Antibody Fv variants against the exodeoxyribonuclease 7 small subunit

The target is the exodeoxyribonuclease 7 small subunit from Bradyrhizobium sp., with the sequence: MADNTVADVKKLSFERAIEELESIVKRLEDGKVPLEESVTIYERGEALKRRCEELLRQAEARVEKITTDASGRATGTAPLDVQ

The starting Fv, numbered sequentially along each chain, is: VH: QVQLVQSGAEVKKPGSSVKVSCKASGGTFSDIAAHWVRQAPGQGLEWMGGISTYFDTTDYNQRFKGRVTITADESTSTAYMELSSLRSEDTAVYYCARRGDGGFVPGVMYYWGQGTLVTVSS VL: DIVMTQTPLSLSVTPGQPASISCRSSQSLEPNDILVQRHWYLQKPGQSPQLLIYFVTIRASGVPDRFSGSGSGTDFTLKISRVEAEDVGVYYCMQKYLGTYTFGQGTKLEIK

The predicted pose of the binder on its target:
């Protein structure tokens, strides 16, 4: 039942996931969520949050890894999902 | 390469309206996530608002008190900003900016248009 | 009203020397809130702004590694390890929270 509400989250880019999460939070803050949707919206919001955190963690790890090369000099990075 | 091309400079009278366009080309976009930022002469950047056609949302900087309307046309990959009830202090360069395509490019203003000078004078 | 306060507002730097620009948000937000985004933009003379660093620490594509960012809570900092002539321009910090974007006042960097 709830599996279909979050199945696609693992495929979202950071941009899509964070924008959808912001939308959900704003709807919840405005009180515009029907009661029958509340559990589904909460579950999707939590999945989106985890997705965003994972992708950001991956991007931060790439910056940390590249900023200290073999000589200890900082180097540039590419965005995580460029490829 | 992605390019954002804005409509040309305009001279307007106080109390009138201006509508600036911003067309994206050179990329593959399924929707529009665009923002408008202005810069008065000698001043810093001021966010005016943004639109997401994917989420069907529009957000505005409340400092404009409902004078700004942002729209988009996915079929032409064009965003629009209309500023009404113009005042002399609305003289500025108006930039459009769009989020990057897919991947891990956070919802930041990645692509920028060339800017459109709007001069409001009597 | 959210205010992003940059310090200093103007910098004059000898080529090869470091530079540091700080940004402080007036909005008290949780430092680890994924919904709080903080970025740096550069506007070179006569040009449109360009993204420099996003999410405090991540350099945009093509940005040299002499640029770095750090910070937490209400404060975040941009550092240039060795300033070059091409680095002149105005640096803006920016915070995004729940669909609201706020720029700092800008820091003008000049070569001494």
């Amino acid at each position: 039942m709830a599996d279909n509400t979050v199945a696609d989250v693992k495929k979202l880019s950071f941009e899509r996931a964070i924008e959808e999460l912001e939308s959900i939070v704003k709807r919840l803050e405005d009180g515009k969520v029907p009661l029958e949707e509340s559990v589904t919206i909460y579950e999707r919001g939590e999945a989106l949050k985890r997705r965003c955190e994972e992708l950001l963690r991956q991007a931060e790890a790439r910056v940390e890894k590249i900023t200290t090369d073999a000589s200890g000099r900082a180097t540039g990075t590419a965005p995580l999902d460029v490829q | 390469q992605v390019q954002l091309v804005q409509s040309g400079a305009e001279v307007k009278k106080p109390g009138s309206s201006v509508k600036v366009s911003c067309k994206a080309s050179g990329g593959t976009f399924s929707d529009i996530a665009a923002h408008w930022v202005r810069q008065a002469p000698g001043q810093g950047l001021e966010w005016m608002g943004g639109i997401s056609t994917y989420f069907d949302t529009t957000d505005y900087n409340q400092r404009f008190k409902g004078r700004v309307t942002i729209t988009a046309d996915e079929s032409t990959s064009t965003a629009y900003m209309e500023l009404s009830s113009l005042r002399s202090e609305d003289t500025a360069v108006y930039y459009c900016a769009r989020r990057g395509d897919g991947g891990f490019v956070p919802g930041v203003m990645y692509y920028w248009g060339q800017g459109t000078l709007v001069t409001v004078s009597s | 009203d959210i205010v992003m306060t940059q310090t200093p507002l103007s910098l004059s730097v000898t080529p090869g020397q470091p530079a540091s620009i700080s940004c402080r948000s007036s909005q008290s937000l949780e430092p680890n809130d994924i919904l709080v985004q903080r970025h740096w933009y550069l506007q070179k003379p006569g040009q449109s702004p360009q993204l420099l660093i996003y999410f405090v620490t991540i350099r945009a594509s093509g940005v040299p590694d002499r640029f770095s960012g750090s910070g937490s809570g209400t404060d975040f900092t941009l550092k240039i390890s060795r300033v070059e002539a091409e680095d002149v321009g105005v640096y803006y910090c920016m915070q995004k929270y729940l669909g609201t974007y706020t720029f700092g006042q800008g820091t003008k960097l000049e070569i001494k």

All structures and effects described here are computational predictions, and none has been confirmed by experiment.

The first variant, VH Phe104→Leu, is predicted to weaken binding. In the starting design, this CDR-H3 ring lies against target Phe14, Leu56 and Ala59, a hydrophobic patch on the helices. Leucine is also nonpolar, but the variant cannot be placed reliably on the target, so its contacts offer no explanation. The starting design is retained.

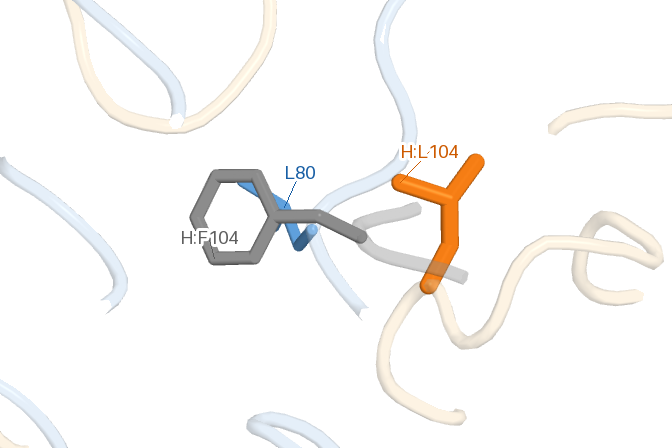
VH Phe104→Leu near target Leu80, with the old binder laid onto the new pose, the old side chain in gray, the new one in orange and the target in blue. Throughout, dashed lines are the polar contacts of just the one model drawn; the text counts only contacts that most of the models share.

VH Val105→Ile/VL Lys96→Arg leaves predicted binding essentially unchanged and is set aside. Either residue at VH 105 only grazes target Glu15, and the arginine in CDR-L3 preserves the salt bridge to target Glu22. The pose shifts, trading some contacts for others, but both mutations conserve side-chain chemistry, which may explain the neutral result.

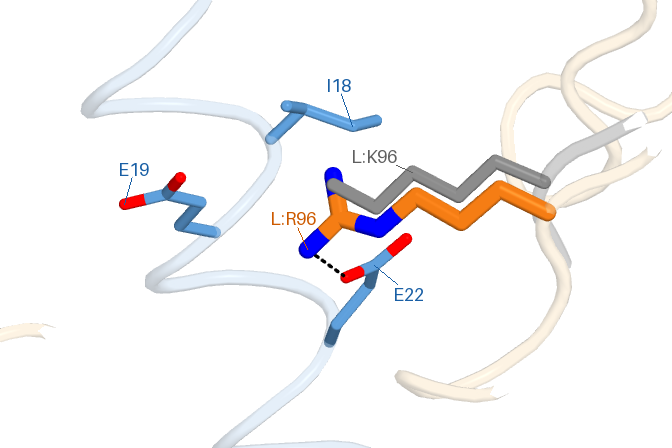
VL Lys96→Arg beside target Ile18, Glu19 and Glu22.

VH Asp59→Gln/Gly103→Gln gives a predicted gain and becomes the best design so far. In CDR-H2, VH Gln59 gives up the salt bridge to target Lys26 for a marginal contact. In CDR-H3, glycine had only brushed the target, whereas VH Gln103 rests on target Leu55, and neighboring VH Phe104 now reaches target Gln58 and Arg62. The new packing may outweigh the lost charge pair, although neither mutation can be credited alone.

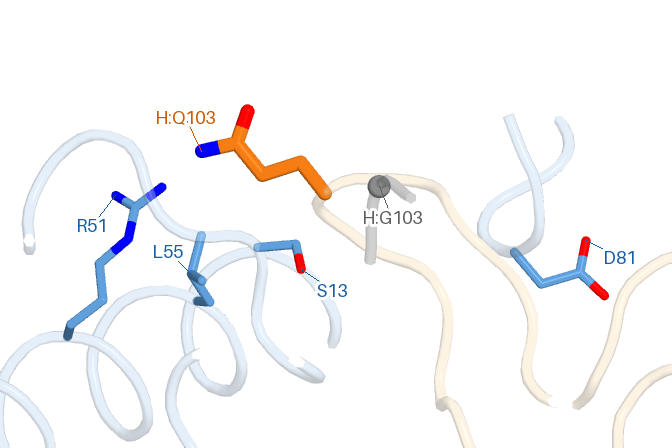
VH Gly103→Gln with target Ser13, Arg51, Leu55 and Asp81.

VL Leu35→Phe/Ser61→His underperforms this design in silico and is dropped. The phenylalanine keeps the leucine's contacts with target Leu21, Glu22 and Val25 and adds Ile18, while VL His61 meets target Val82 from a previously unengaged position. However, VL Ile34 loses target Cys52, and VH Phe104 moves from target Gln58 and Arg62 to Phe14 and Leu56. The added bulk may disturb the surrounding fit.

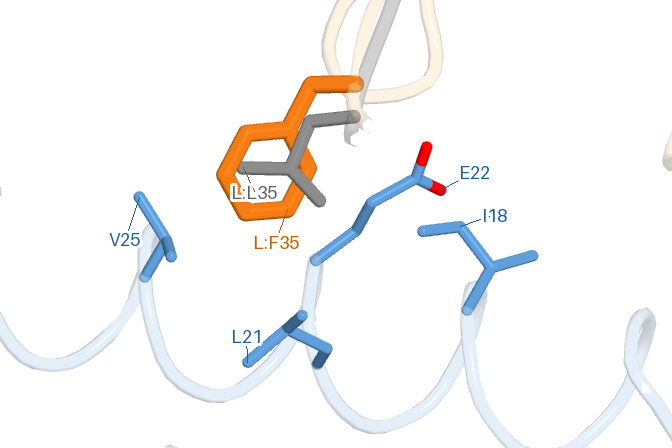
VL Leu35→Phe among target Ile18, Leu21, Glu22 and Val25.

VH Val105→Met/Tyr110→Val is predicted to destabilize the complex and is not kept. VH Val105 skims target Phe14 and Glu15, and methionine skims only Glu15, while VH 110 has no persistent contact in either form. Packing is lost between VH Phe104 and target Gln58 and between VL Ile58 and target Ala59, suggesting an indirect effect, perhaps through the shape of CDR-H3.

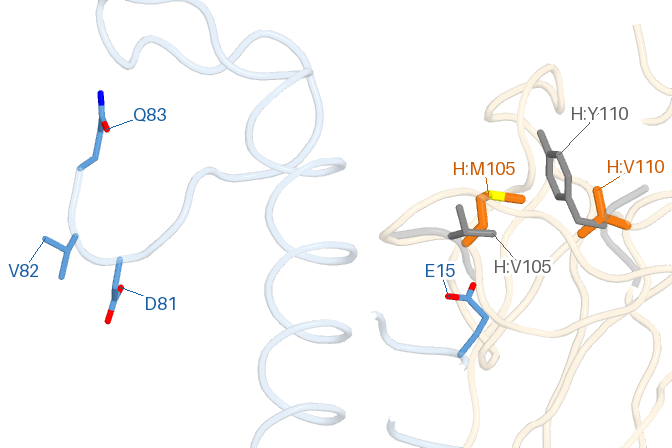
VH Val105→Met/Tyr110→Val with target Glu15, Asp81, Val82 and Gln83.

Combining VH Phe104→Leu/Tyr110→Gly with VL Ile34→Val produces a large predicted loss, and the variant is discarded. Beforehand, VH Phe104 lies against target Leu55, Gln58 and Arg62, and VL Ile34 against target Ile18, Cys52, Glu53 and Leu56. All three side chains shrink, which could remove both packing and loop support, but no dependable pose emerges to show which matters.

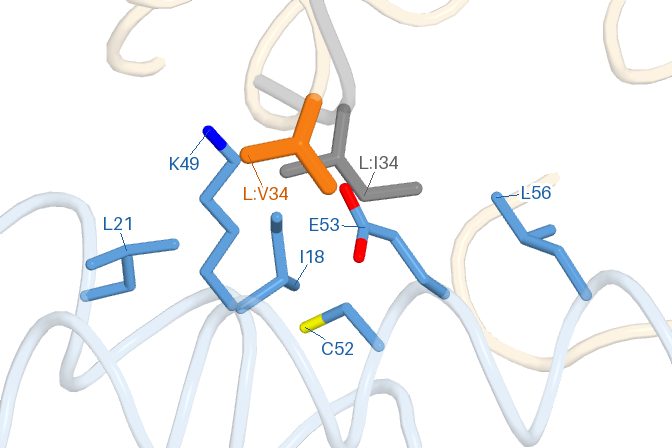
VL Ile34→Val with target Ile18, Cys52, Glu53 and Leu56.

VH Pro106→Ala/Gly107→Val/VL Ile58→Phe is predicted to strengthen binding, and all three mutations are carried forward. Previously, the proline grazed target Phe14 and the glycine made a backbone hydrogen bond to target Glu15. In a shifted pose, both replacements lie against Glu15, and the valine also covers Phe14. VL Phe58 retains target Glu60 and Val63 and exchanges Ala59 for Leu56 and Leu80. VH Phe104 returns to target Phe14 and Leu56, and VL Lys96 gains a salt bridge to target Glu19 as VH Asp31 loses its own to target Arg16. Fuller burial of the hydrophobic patch is a plausible joint cause.

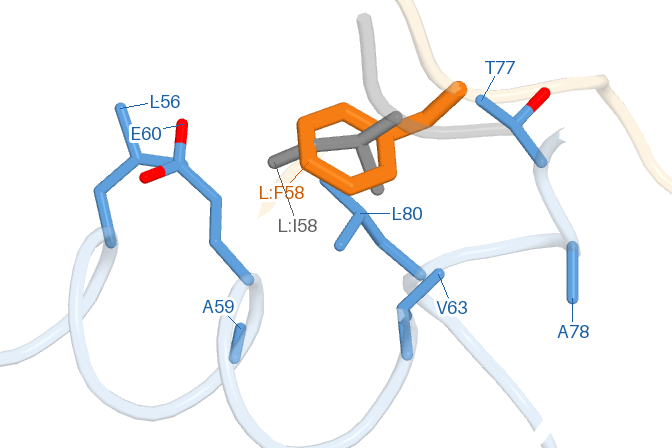
VL Ile58→Phe with target Leu56, Ala59, Glu60, Val63 and Leu80.

A slight predicted gain follows from VH Phe55→Trp, which joins the best design so far. The phenylalanine in CDR-H2 rests on target Arg16 and Glu19, whereas tryptophan both rests on Glu19 and hydrogen-bonds to it. Its indole NH supplies a donor that phenylalanine lacks, which probably suits this acidic site. Elsewhere, VL Gln37 gains a hydrogen bond to target Glu22, but VL Lys96 loses its bridge to target Glu19 and VH Arg99 approaches the similarly charged target Arg16.

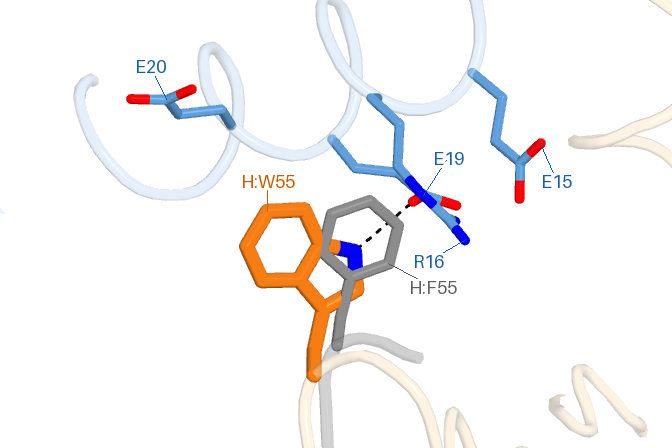
VH Phe55→Trp beside target Glu15, Arg16, Glu19 and Glu20.

VH Tyr54→Gln/Tyr110→His/VL Gly99→Glu underperforms by a wide margin in silico and is rejected. It removes the VH Tyr54 ring that lies against target Arg16, alters VH 110 outside the direct contacts, and adds a charged side chain where VL Gly99 brushed target Lys26. The resulting pose is too uncertain to separate these effects.

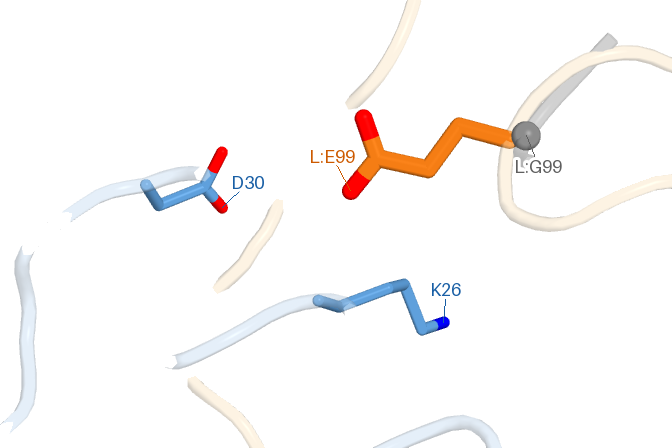
VL Gly99→Glu near target Lys26 and Asp30, with the old binder laid onto the new pose.

With VH Gln103→Glu/Phe104→Ile/VL Leu98→Thr, predicted binding is about the same, and the best design so far stands. VH Glu103 stays against target Phe14 and adds a hydrogen bond to its backbone. VH Ile104 holds target Phe14 and Leu56 but releases Leu55, Ala59 and Val82. VL Thr98 only skims target Glu22 and Val25, where leucine covered both and Lys26. New hydrogen bonding may offset the thinner packing.

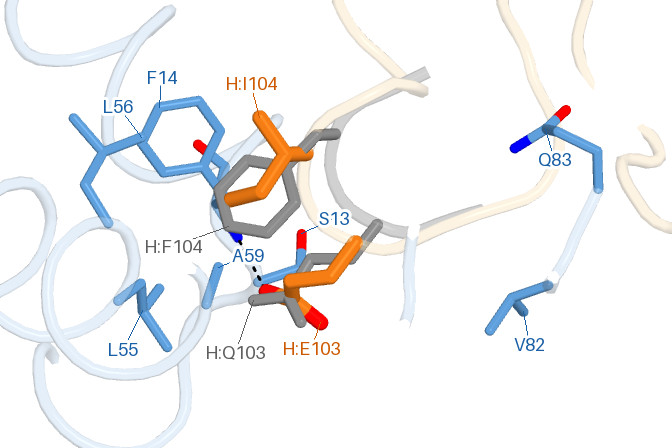
VH Gln103→Glu/Phe104→Ile with target Phe14, Leu55, Leu56 and Ala59.

VL Arg59→Met is neutral in silico and is not adopted. The CDR-L2 arginine makes only glancing contact with target Ala78, and methionine makes none that persists, consistent with a peripheral position whose charge contributes little.

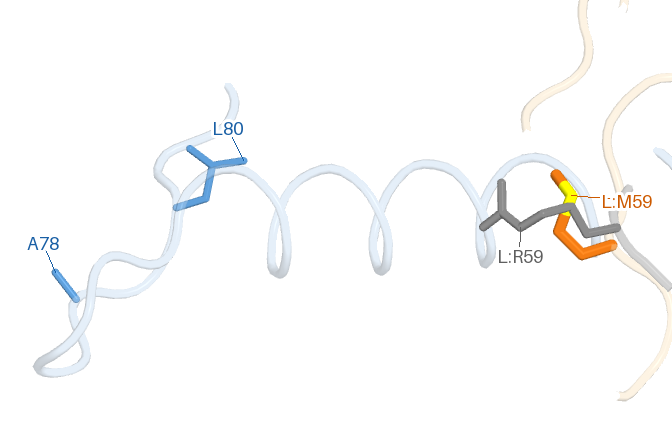
VL Arg59→Met near target Ala78 and Leu80.

VH Gln103→Tyr/Val105→Arg/VL Leu98→His is predicted to weaken binding greatly and is dropped. VH 103 moves from target Phe14 to Leu55, and VH Arg105, like the valine, finds no lasting partner. VL His98 trades the leucine's packing against target Glu22, Val25 and Lys26 for a hydrogen bond to Glu29. The pose shifts and VL Gln37 loses its bond to target Glu22, so the new contacts seem a poor substitute for the old.

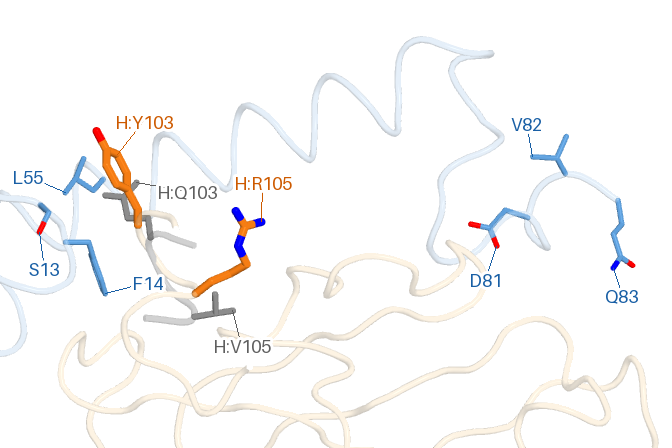
VH Gln103→Tyr/Val105→Arg with target Phe14, Leu55, Asp81 and Val82.

VH Gln103→Thr/Phe104→Glu/VL Gly99→Trp incurs a large predicted loss and is also discarded. VH Thr103 leaves target Phe14 for a faint contact with Arg62, and VH Glu104 keeps none of the ring's packing. VL Trp99 settles against target Ser23 and Lys26 in a shifted pose. A carboxylate is costly to bury in a hydrophobic patch, making VH Glu104 a likely contributor, although it is not tested alone.

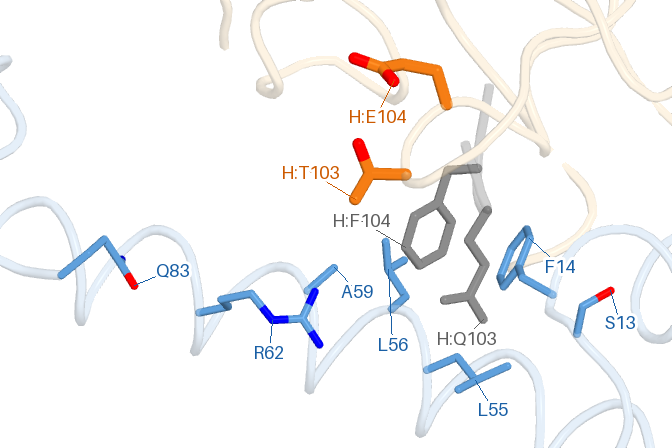
VH Gln103→Thr/Phe104→Glu with target Phe14, Leu56, Ala59 and Arg62.

VH Arg99→Tyr makes no appreciable difference to predicted binding, so arginine stays. The arginine forms a salt bridge with target Glu15 but sits near target Arg16, and tyrosine, which merely brushes target Glu19, removes both attraction and repulsion. These effects may cancel, as may the hydrogen bonds gained and the contacts lost when the pose shifts.

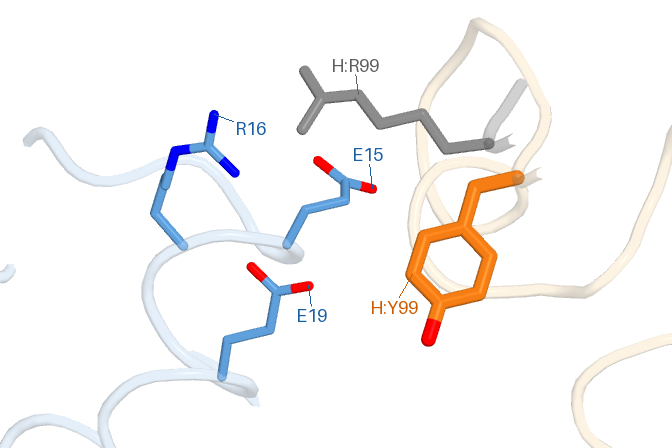
VH Arg99→Tyr beside target Glu15, Arg16 and Glu19.

VH Gln103→Gly/Phe104→Leu/VL Glu30→Pro slightly outperforms the best design so far in silico and replaces it. VH Gly103 loosens its contact with target Phe14, while VH Leu104 keeps target Phe14, Leu56 and Ala59 and gives up Leu55 and Val82. VL 30 has no stable contact before or after, though proline may stiffen CDR-L1. VL Leu98 and Gly99 gain backbone hydrogen bonds to target Glu22, and VH Val107 gains packing against target Phe14, as VL Ile34 loses target Ile18, Cys52 and Glu53. Since VH Phe104→Leu alone gives a predicted loss in the starting design, its effect appears to depend on the surrounding residues.

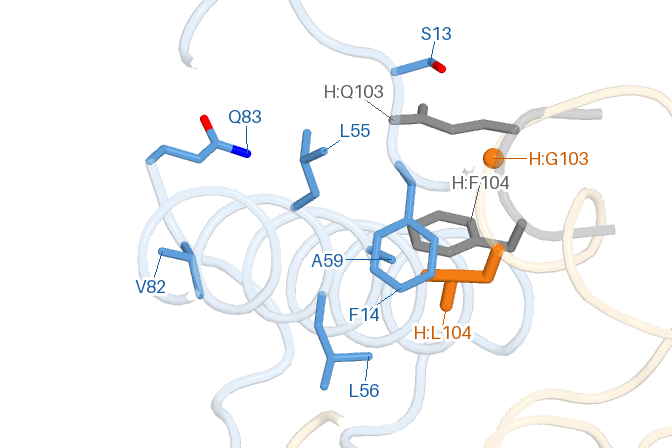
VH Gln103→Gly/Phe104→Leu with target Phe14, Leu55, Leu56 and Ala59.

VH Trp55→Phe/Gln59→Asp, which restores two starting residues, is predicted to destabilize the complex slightly and is not kept. Phenylalanine lies against target Arg16, Glu19 and Glu20 but lacks the hydrogen bond to Glu19. Aspartate recovers the salt bridge to target Lys26, while VH Asp31 loses a bridge to target Arg16. The result agrees with the modest predicted benefit of tryptophan alone.

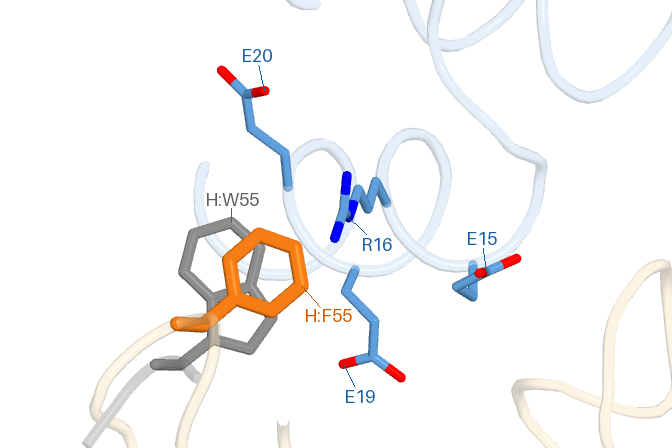
VH Trp55→Phe beside target Glu15, Arg16, Glu19 and Glu20.

For VH Ala106→His/Val107→Tyr/VL Leu35→Ile, the predicted loss is large, and the variant is rejected. Rings replace the compact VH residues that cover target Phe14 and Glu15, and a β-branched side chain replaces the leucine spanning target Ile18, Leu21, Glu22 and Val25. Crowding is plausible, but without a trustworthy pose it remains conjecture.

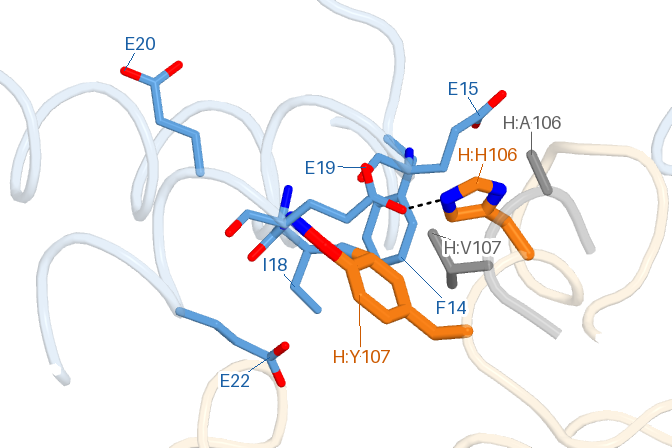
VH Ala106→His/Val107→Tyr with target Phe14, Glu15, Ile18 and Glu19.

The best design overall carries VH Phe55→Trp/Asp59→Gln/Phe104→Leu/Pro106→Ala/Gly107→Val and VL Glu30→Pro/Ile58→Phe. It far outperforms the starting design in silico, and its interface is predicted with confidence. Its sequence is: VH: QVQLVQSGAEVKKPGSSVKVSCKASGGTFSDIAAHWVRQAPGQGLEWMGGISTYWDTTQYNQRFKGRVTITADESTSTAYMELSSLRSEDTAVYYCARRGDGGLVAVVMYYWGQGTLVTVSS VL: DIVMTQTPLSLSVTPGQPASISCRSSQSLPPNDILVQRHWYLQKPGQSPQLLIYFVTFRASGVPDRFSGSGSGTDFTLKISRVEAEDVGVYYCMQKYLGTYTFGQGTKLEIK

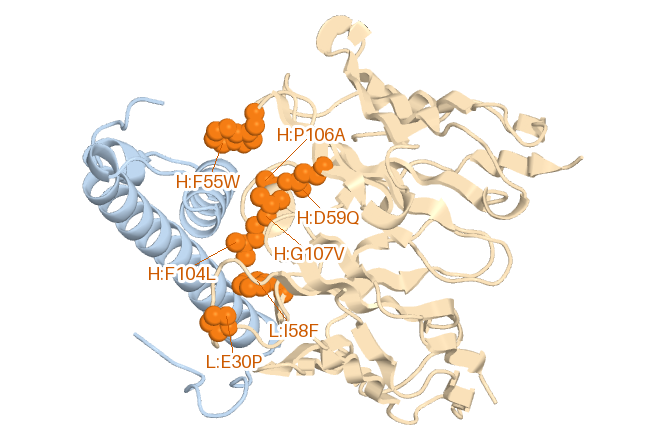
The whole final complex, with the target in pale blue, the binder in pale orange and side chains that differ from the start as orange spheres.

The predictions favor a binder that covers the target's hydrophobic helical surface. Around target Phe14, Leu56, Ala59 and Val63, this means a sizeable nonpolar residue at VH 104 (phenylalanine, or leucine or isoleucine in a suitable background), alongside VL Ile34, Phe55 and Phe58. Compact side chains at VH 106 and 107 fit beside target Phe14 and Glu15, while VL Leu35 and Leu98 cover the stretch from target Ile18 to Lys26.

On the polar surface, the predictions favor an aromatic hydrogen-bond donor at VH 55 for target Glu19. The preferred design also keeps VH Asp31 and Tyr54 against target Arg16, and meets target Glu22 with a positive charge at VL 96 and the CDR-L3 backbone. A salt bridge to target Lys26 appears dispensable. Changes to avoid, each seen only in combination with others, include a negative charge at VH 104, rings at VH 106 and 107, and replacement of VH Tyr54, VH Tyr110, VL Leu35 or VL Gly99.